Designing a minibinder against a TNase-like protein

A valine on one of the target's helices lies at the heart of the modelled binding site, with nonpolar side chains from the binder gathered around it. The target is a TNase-like domain-containing protein from Burkholderiales, and the binder is a 63-residue minibinder. Nothing here is measured in a lab: all structures and outcomes are computed.

Target sequence: METGNEKVRDMKWACGLLLLLSLLAPAAARTSISSWAGTVTHVSDGDTLWVRPQRGGAPRPVRIDGIDAPELCQIHGETARAALVGRVLGQAVQVRVRRHDDYGRALARVSLRGQDLGAWLVSQGHAWSYRYRGQSGPYAQQEGQARARQLGLFRQGRAELPREFRRRHGPCH

Starting binder: MIKVYVPADKIPAEAIEKSGGVTETSKRVEGYPLYYSKELRLYFFIKDGEVFIVVEEDEKLLQ

Predicted starting complex, target first:
């Protein structure tokens, strides 16, 4: 719901009235993006899972924001998927959606019992922190720790990024 | 072939059996039958009531 029109007209002139409009002030203390709980019913790959909302309805596809997991046919791809299955299948999670992609998947931070799942995946060497324009992304510290411990994807130092793999190999069949 | 065992944190065997499409393969892991779940698209065996997910990695995929 839009909070907007009262905000626009309600400057300090309504200073007496604005006290009342302040009571109506940005109705959305947050203009937001859905945040909901649900149960994990399926895991498609190392960064995509399906969550049935606690409030009801069919399972919804969720992509874990801020990470890149290997493609399923890429080295470690099935292992990353299996690790995610073993961690969350049948478990209750909190989904904090940032936006939806062109296929209707929620791009979200996912928490399991208060623990950030993306951080866990990266820290275990099952995914990279998402890289953008030379920046290391939101889980750079976890990735550094996984590299130092030579975990998972980082055992050999220079694991191929999923984008590079897709460019060289094409999609998984 | 490199086999990687991924312990399930709490996948009940019951949930996997109810998923449908579970078949027993001809292979064994540590003496236990290796199963495949078509619905979950994963291999697993059950030891003492616990599920162990098995991932087979081809050495060629490590290159």

At the start, that valine, target Val85, meets binder Ile11, Leu42 and Ile53, while the binder's tail rests on target Ile75. All mutations are in the binder, and each mutant is compared with the baseline, the best design so far.

1. Problem: Is p.Val55Lys predicted to be a gain-of-affinity substitution? Solution: No, it sharply reduces predicted affinity. Binder Val55 sits on a strand, against target Glu78 and Thr79. Lysine might seem a natural partner for the glutamate, but the mutant cannot be placed reliably on the target. A long, charged side chain probably fits poorly where the compact valine sits.

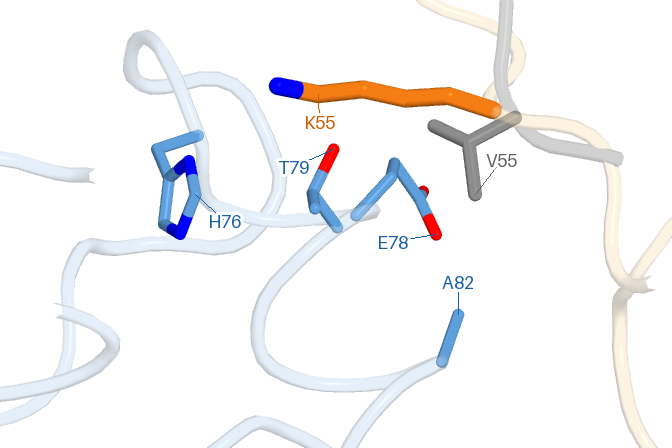
Mutation p.Val55Lys, overlaid on the baseline pose, with the old side chain gray, the new one orange, and target His76, Glu78, Thr79 and Ala82 blue. In every panel, a dashed line is a polar contact in that particular model; the text goes by what most predictions agree on, which may be fewer bonds.

2. Problem: Does p.Glu57Leu with p.Gln63Phe improve predicted binding, or is it a liability? Solution: It's a severe predicted liability. Binder Glu57, on the same strand, hydrogen-bonds to target Thr79, and the binder's terminal Gln63 grazes target Ile75. No dependable arrangement emerges for the mutant. Leucine's side chain cannot hydrogen-bond, which may matter, though either mutation could be responsible.

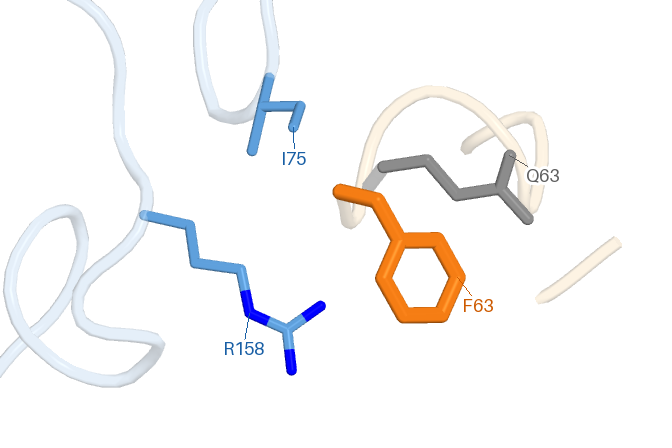
Mutation p.Gln63Phe, with target Ile75 and Arg158.

3. Problem: What do p.Glu39Asp and p.Ile53His do to the strength of the modelled complex? Solution: They weaken it greatly in the prediction. Binder loop residue Glu39 only brushes target His42, whereas Ile53, on a binder strand, presses against target Ala82 and Val85. The mutant's placement is uncertain. A polar ring on that nonpolar patch is the likelier cause, but it is not tested alone.

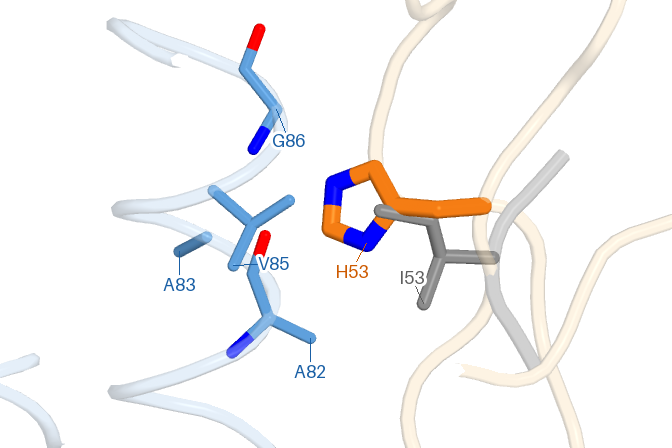
Mutation p.Ile53His, overlaid on the baseline pose, with target Ala82, Ala83, Val85 and Gly86.

4. Problem: Are p.Glu57Val and p.Leu61Asp together expected to raise affinity? Solution: No, they reduce predicted affinity. Valine removes the binder side chain that hydrogen-bonds to target Thr79, and aspartate puts a charge where Leu61, in the binder's tail, covers target Ile75. Both are plausible costs, but the mutant has no trustworthy pose from which to judge.

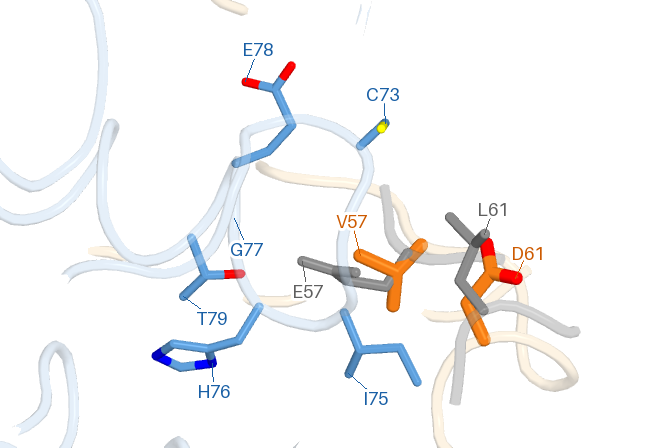
Mutations p.Leu61Asp and p.Glu57Val, with target residues including Ile75, His76 and Thr79.

5. Problem: Does p.Val4Ala improve computed binding, or is it a liability? Solution: Neither; it's predicted to be neutral. This position on the binder's first strand makes no consistent contact with the target as either valine or alanine, so the interface appears to have little to lose. The baseline keeps valine.

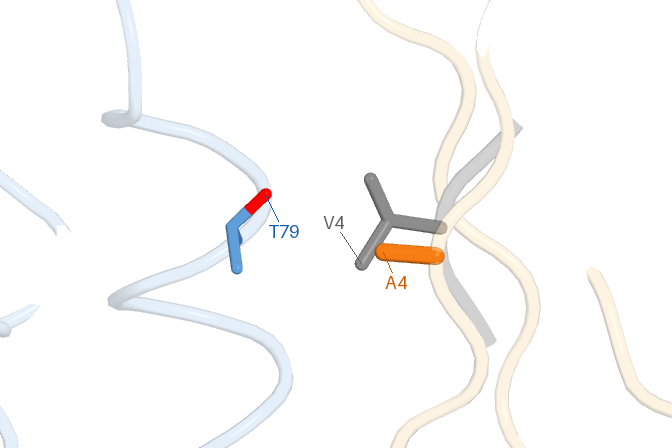
Mutation p.Val4Ala, with target Thr79.

6. Problem: What do p.Val55Ala and p.Leu61Asp do to the predicted strength of the complex? Solution: They weaken the modelled complex. Alanine offers less surface to target Glu78 and Thr79, and aspartate is a poor chemical match for target Ile75. The mutant settles into no clear position, so lost packing at either site remains an inference.

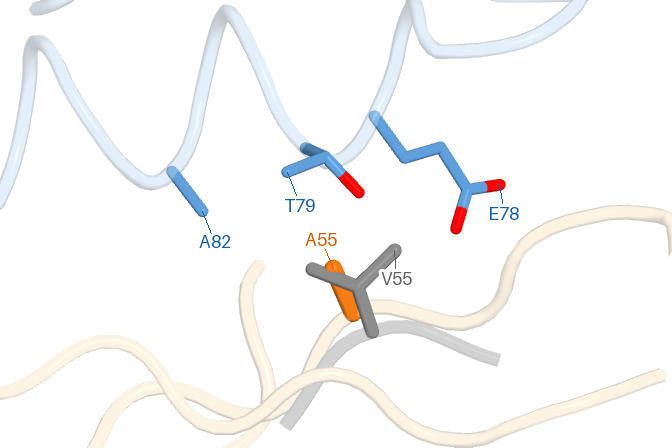
Mutation p.Val55Ala, with target Glu78, Thr79 and Ala82.

7. Problem: Is p.Asp9Glu with p.Ile53Gln a predicted gain in affinity? Solution: No, predicted affinity falls steeply. Binder loop residue Asp9 lies against target Arg87 and forms a salt bridge with target Arg113. The mutant cannot be docked with confidence. Glutamate preserves the charge, while glutamine, like histidine earlier, brings polarity to the position facing target Ala82 and Val85. That casts suspicion on binder position 53 without proving the case.

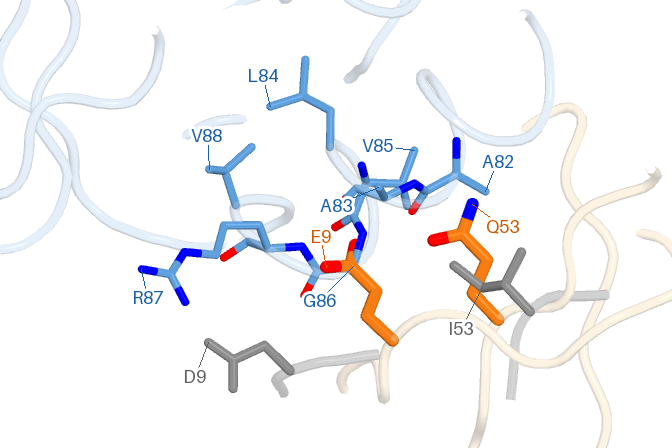
Mutations p.Asp9Glu and p.Ile53Gln, overlaid on the baseline pose, with target residues Ala82 through Val88.

8. Problem: Does p.Glu50Gln with p.Gln63Trp improve predicted binding, or is it a liability? Solution: It improves predicted binding, and both mutations enter the baseline. Binder strand position 50 has no lasting target contact before or after. At the binder's end, tryptophan trades a light touch on target Ile75 for equally light ones on target Gln156 and Arg158. Farther away, binder Ala8 now meets target Gly86, and binder Lys10 gains packing against target Arg87 and a backbone hydrogen bond to target Gln91. The mutated residues' own contacts do not explain the gain, and neither can take sole credit.

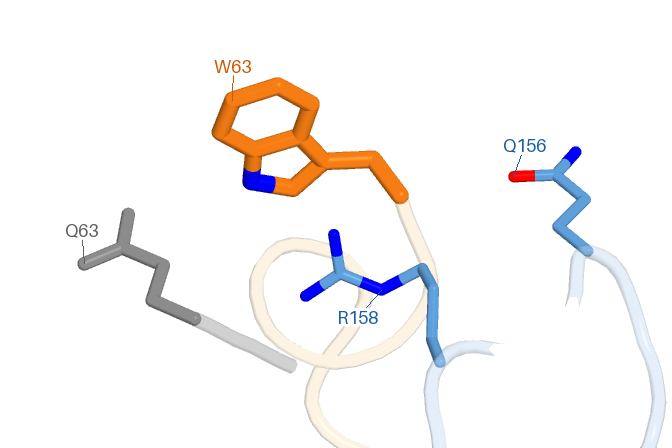
Mutation p.Gln63Trp, with the earlier binder overlaid on the new pose beside target Gln156 and Arg158.

9. Problem: What does p.Glu57Tyr do to the strength of the modelled complex? Solution: It is predicted to weaken it. In the new baseline, binder Glu57 leans on target His76 and hydrogen-bonds to its backbone and to target Thr79. Tyrosine keeps these interactions, adding packing on target Ile75 and a bond to the backbone of target Thr79. Binder Trp63 also reaches that isoleucine. These richer contacts leave the loss unexplained; perhaps glutamate's charge or flexibility matters.

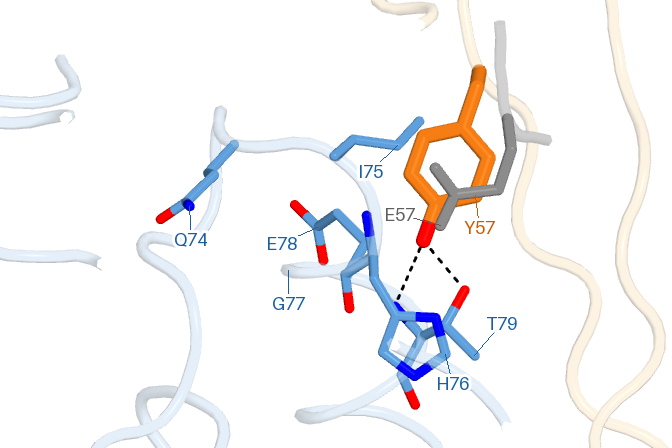
Mutation p.Glu57Tyr, with target residues Gln74 through Thr79.

10. Problem: Are p.Val4Gln and p.Val55Leu together expected to raise affinity? Solution: No, they greatly reduce computed affinity. Binder residue 4 moves its faint contact from target Thr79 to Arg155, and binder Leu55 sits on target Thr79 and Ala82, leaving Glu78. The binder shifts: its Arg41 gains a salt bridge with target Glu78, but its Val6 loses target Ala82 and Ala83, and its Lys10 loses packing on target Arg87. The larger leucine may push the binder out of place, although glutamine could contribute.

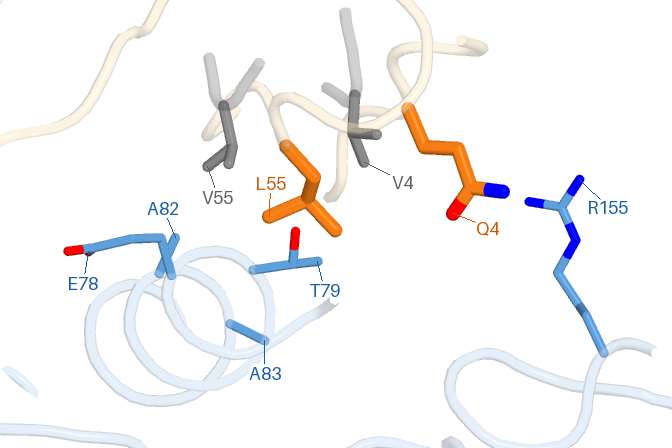
Mutations p.Val55Leu and p.Val4Gln, with target Glu78, Thr79, Ala82, Ala83 and Arg155.

11. Problem: Does p.Val55Ala with p.Leu62Asp improve modelled binding, or is it a liability? Solution: It's a predicted liability. Binder Ala55 retains target Glu78 but loses Thr79. In the binder's tail, Asp62 only skims target Ile75, which leucine covers in the baseline. Binder Trp63 moves onto that isoleucine, apparently without making up for the thinner packing.

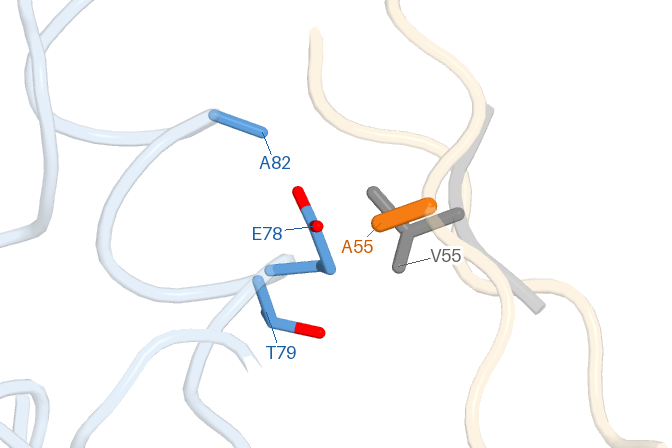
Mutation p.Val55Ala, with target Glu78, Thr79 and Ala82.

12. Problem: What does p.Trp63Glu do to the computed strength of the complex? Solution: Nothing notable is predicted. The binder's slight contacts with target Gln156 and Arg158 vanish, and glutamate finds no regular partner. Tryptophan stays in the baseline, but its ring seems unnecessary for the gain seen in mutant 8.

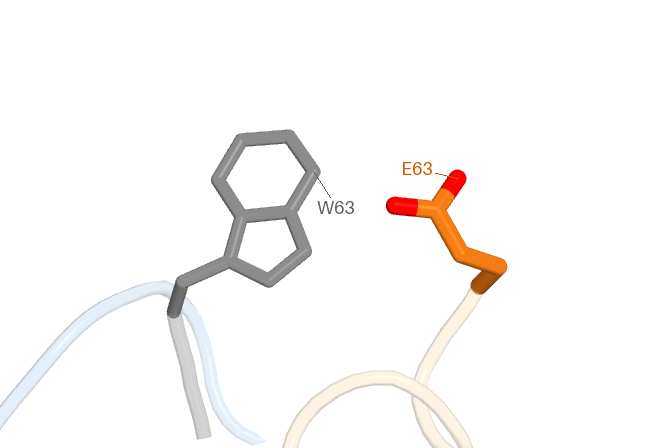
Mutation p.Trp63Glu, with the earlier binder overlaid on the new pose and no target residue near enough to draw.

13. Problem: Is p.Val6Leu with p.Asp9Leu a predicted gain in affinity? Solution: No, predicted affinity drops. On the binder's first strand, Leu6 meets target Ala82 and Ala83 as valine does, and binder residue 9 grazes target Gly86 either way. The losses lie elsewhere: binder Ile53 comes off target Ala82, and binder Leu61 off target Ile75. Extra bulk at position 6 might hold the binder away from the helix, but the two effects cannot be separated.

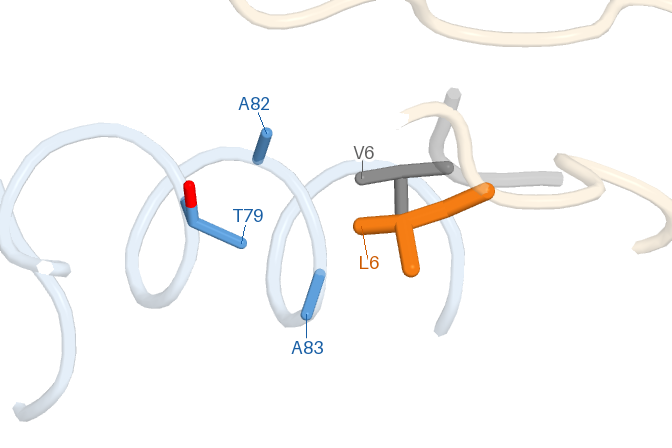
Mutation p.Val6Leu, with target Thr79, Ala82 and Ala83.

14. Problem: Does p.Leu62Met improve predicted binding, or is it a liability? Solution: Neither; predicted binding is about the same, and leucine stays. Methionine exchanges firm contact with target Ile75 for glancing contact with both it and target Gln156. This tail position seems to tolerate looser packing, at least with a nonpolar side chain.

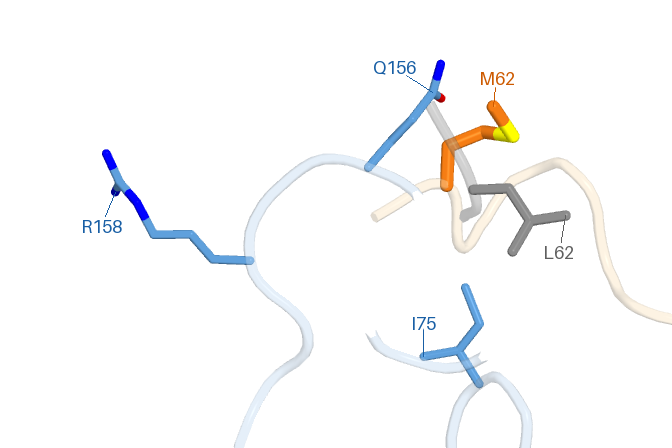
Mutation p.Leu62Met, with target Ile75, Gln156 and Arg158.

15. Problem: What do p.Val6Tyr and p.Leu61Asp do to the strength of the modelled complex? Solution: They are predicted to weaken it. Binder Tyr6 keeps target Ala83, gives up Ala82 and reaches Thr79 and His126, while binder Asp61 still lies on target Ile75. The binder moves, and its Asp9 regains the salt bridge with target Arg113. However, binder Ala8 loses its packing on target Gly86, as does binder Lys10 on target Arg87 and Gln91. The bulky ring, the charge beside isoleucine, or both may be responsible.

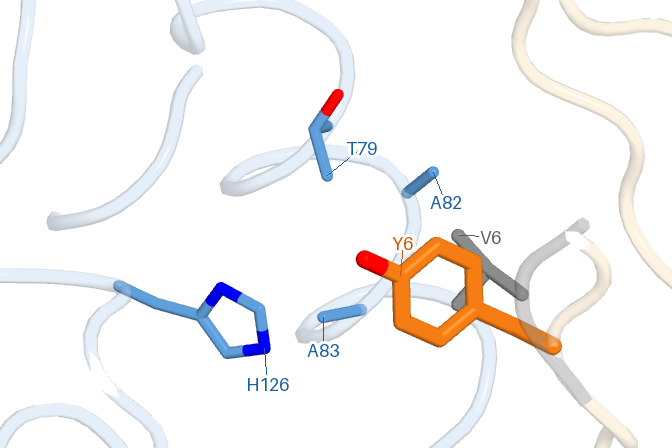
Mutation p.Val6Tyr, with target Thr79, Ala82, Ala83 and His126.

16. Problem: Are p.Val4Met and p.Asp9Leu together expected to raise affinity? Solution: No, they reduce computed affinity. The two binder positions lose their marginal contacts with target Thr79 and Gly86, respectively. Binder Val6 also leaves target Ala83, binder Ala8 leaves target Gly86, and binder Lys10 loses its backbone hydrogen bond to target Gln91. Aspartate may help shape this loop, though it is never replaced alone.

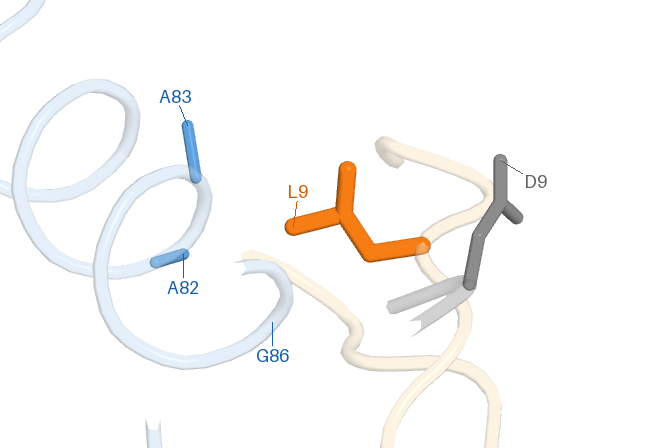
Mutation p.Asp9Leu, with the earlier binder overlaid on the new pose beside target Ala82, Ala83 and Gly86.

17. Problem: Does p.Ile11Trp improve predicted binding, or is it a liability? Solution: It greatly improves predicted binding and joins the baseline. In the binder's first helix, Ile11 contacts target Val85, Gly86 and Leu89, whereas tryptophan lies against target Gln91. Binder Lys10 gives up target Arg87 and Gln91, but binder Pro12 settles on target Gly86. Binder Asp9 gains a backbone-to-backbone hydrogen bond with that glycine and a salt bridge with target Arg87. The large ring seems to reseat the neighbouring segment, helped by the close approach that glycine allows.

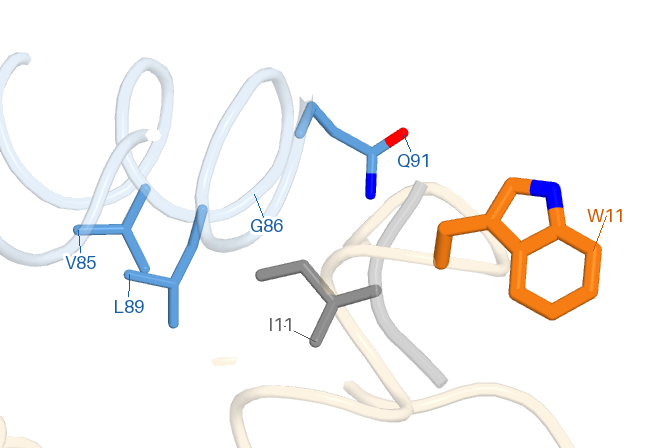
Mutation p.Ile11Trp, with target Val85, Gly86, Leu89 and Gln91.

The best design overall carries p.Ile11Trp, p.Glu50Gln and p.Gln63Trp. It is predicted to bind far better than the starting binder, through a confidently modelled interface.

Final binder: MIKVYVPADKWPAEAIEKSGGVTETSKRVEGYPLYYSKELRLYFFIKDGQVFIVVEEDEKLLW

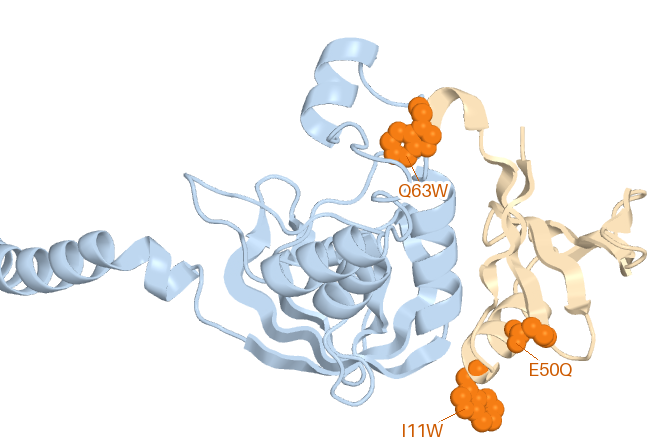
The whole final complex, with the target pale blue, the binder pale orange, and side chains that differ from the start as orange spheres.

For this target, the predictions favor compact nonpolar side chains along its helix: binder Val6 on target Ala82 and Ala83, binder Ile53 on target Ala82 and Val85, and binder Val55 on target Glu78 and Thr79. Binder Ile16 and Leu42 also cover target Val85, and binder Leu40 and Arg41 make backbone hydrogen bonds to target Arg81, though these positions go untested.

At one end of the site, the predictions favor binder Trp11 against target Gln91, with binder Asp9 and Pro12 engaging target Gly86 and Arg87. At the other, they favor binder Glu57 hydrogen-bonded to target His76 and Thr79, and nonpolar binder residues 61 and 62 beside target Ile75. Binder position 63 appears less demanding, although its tryptophan finally hydrogen-bonds to target Gln156.

In the binder, the predictions most directly disfavor lysine at 55 and tyrosine at 57. Paired mutations also argue, less certainly, against polar residues at 53, resizing Val55, enlarging Val6, nonpolar residues at 9 or 57, and aspartate at 61 or 62.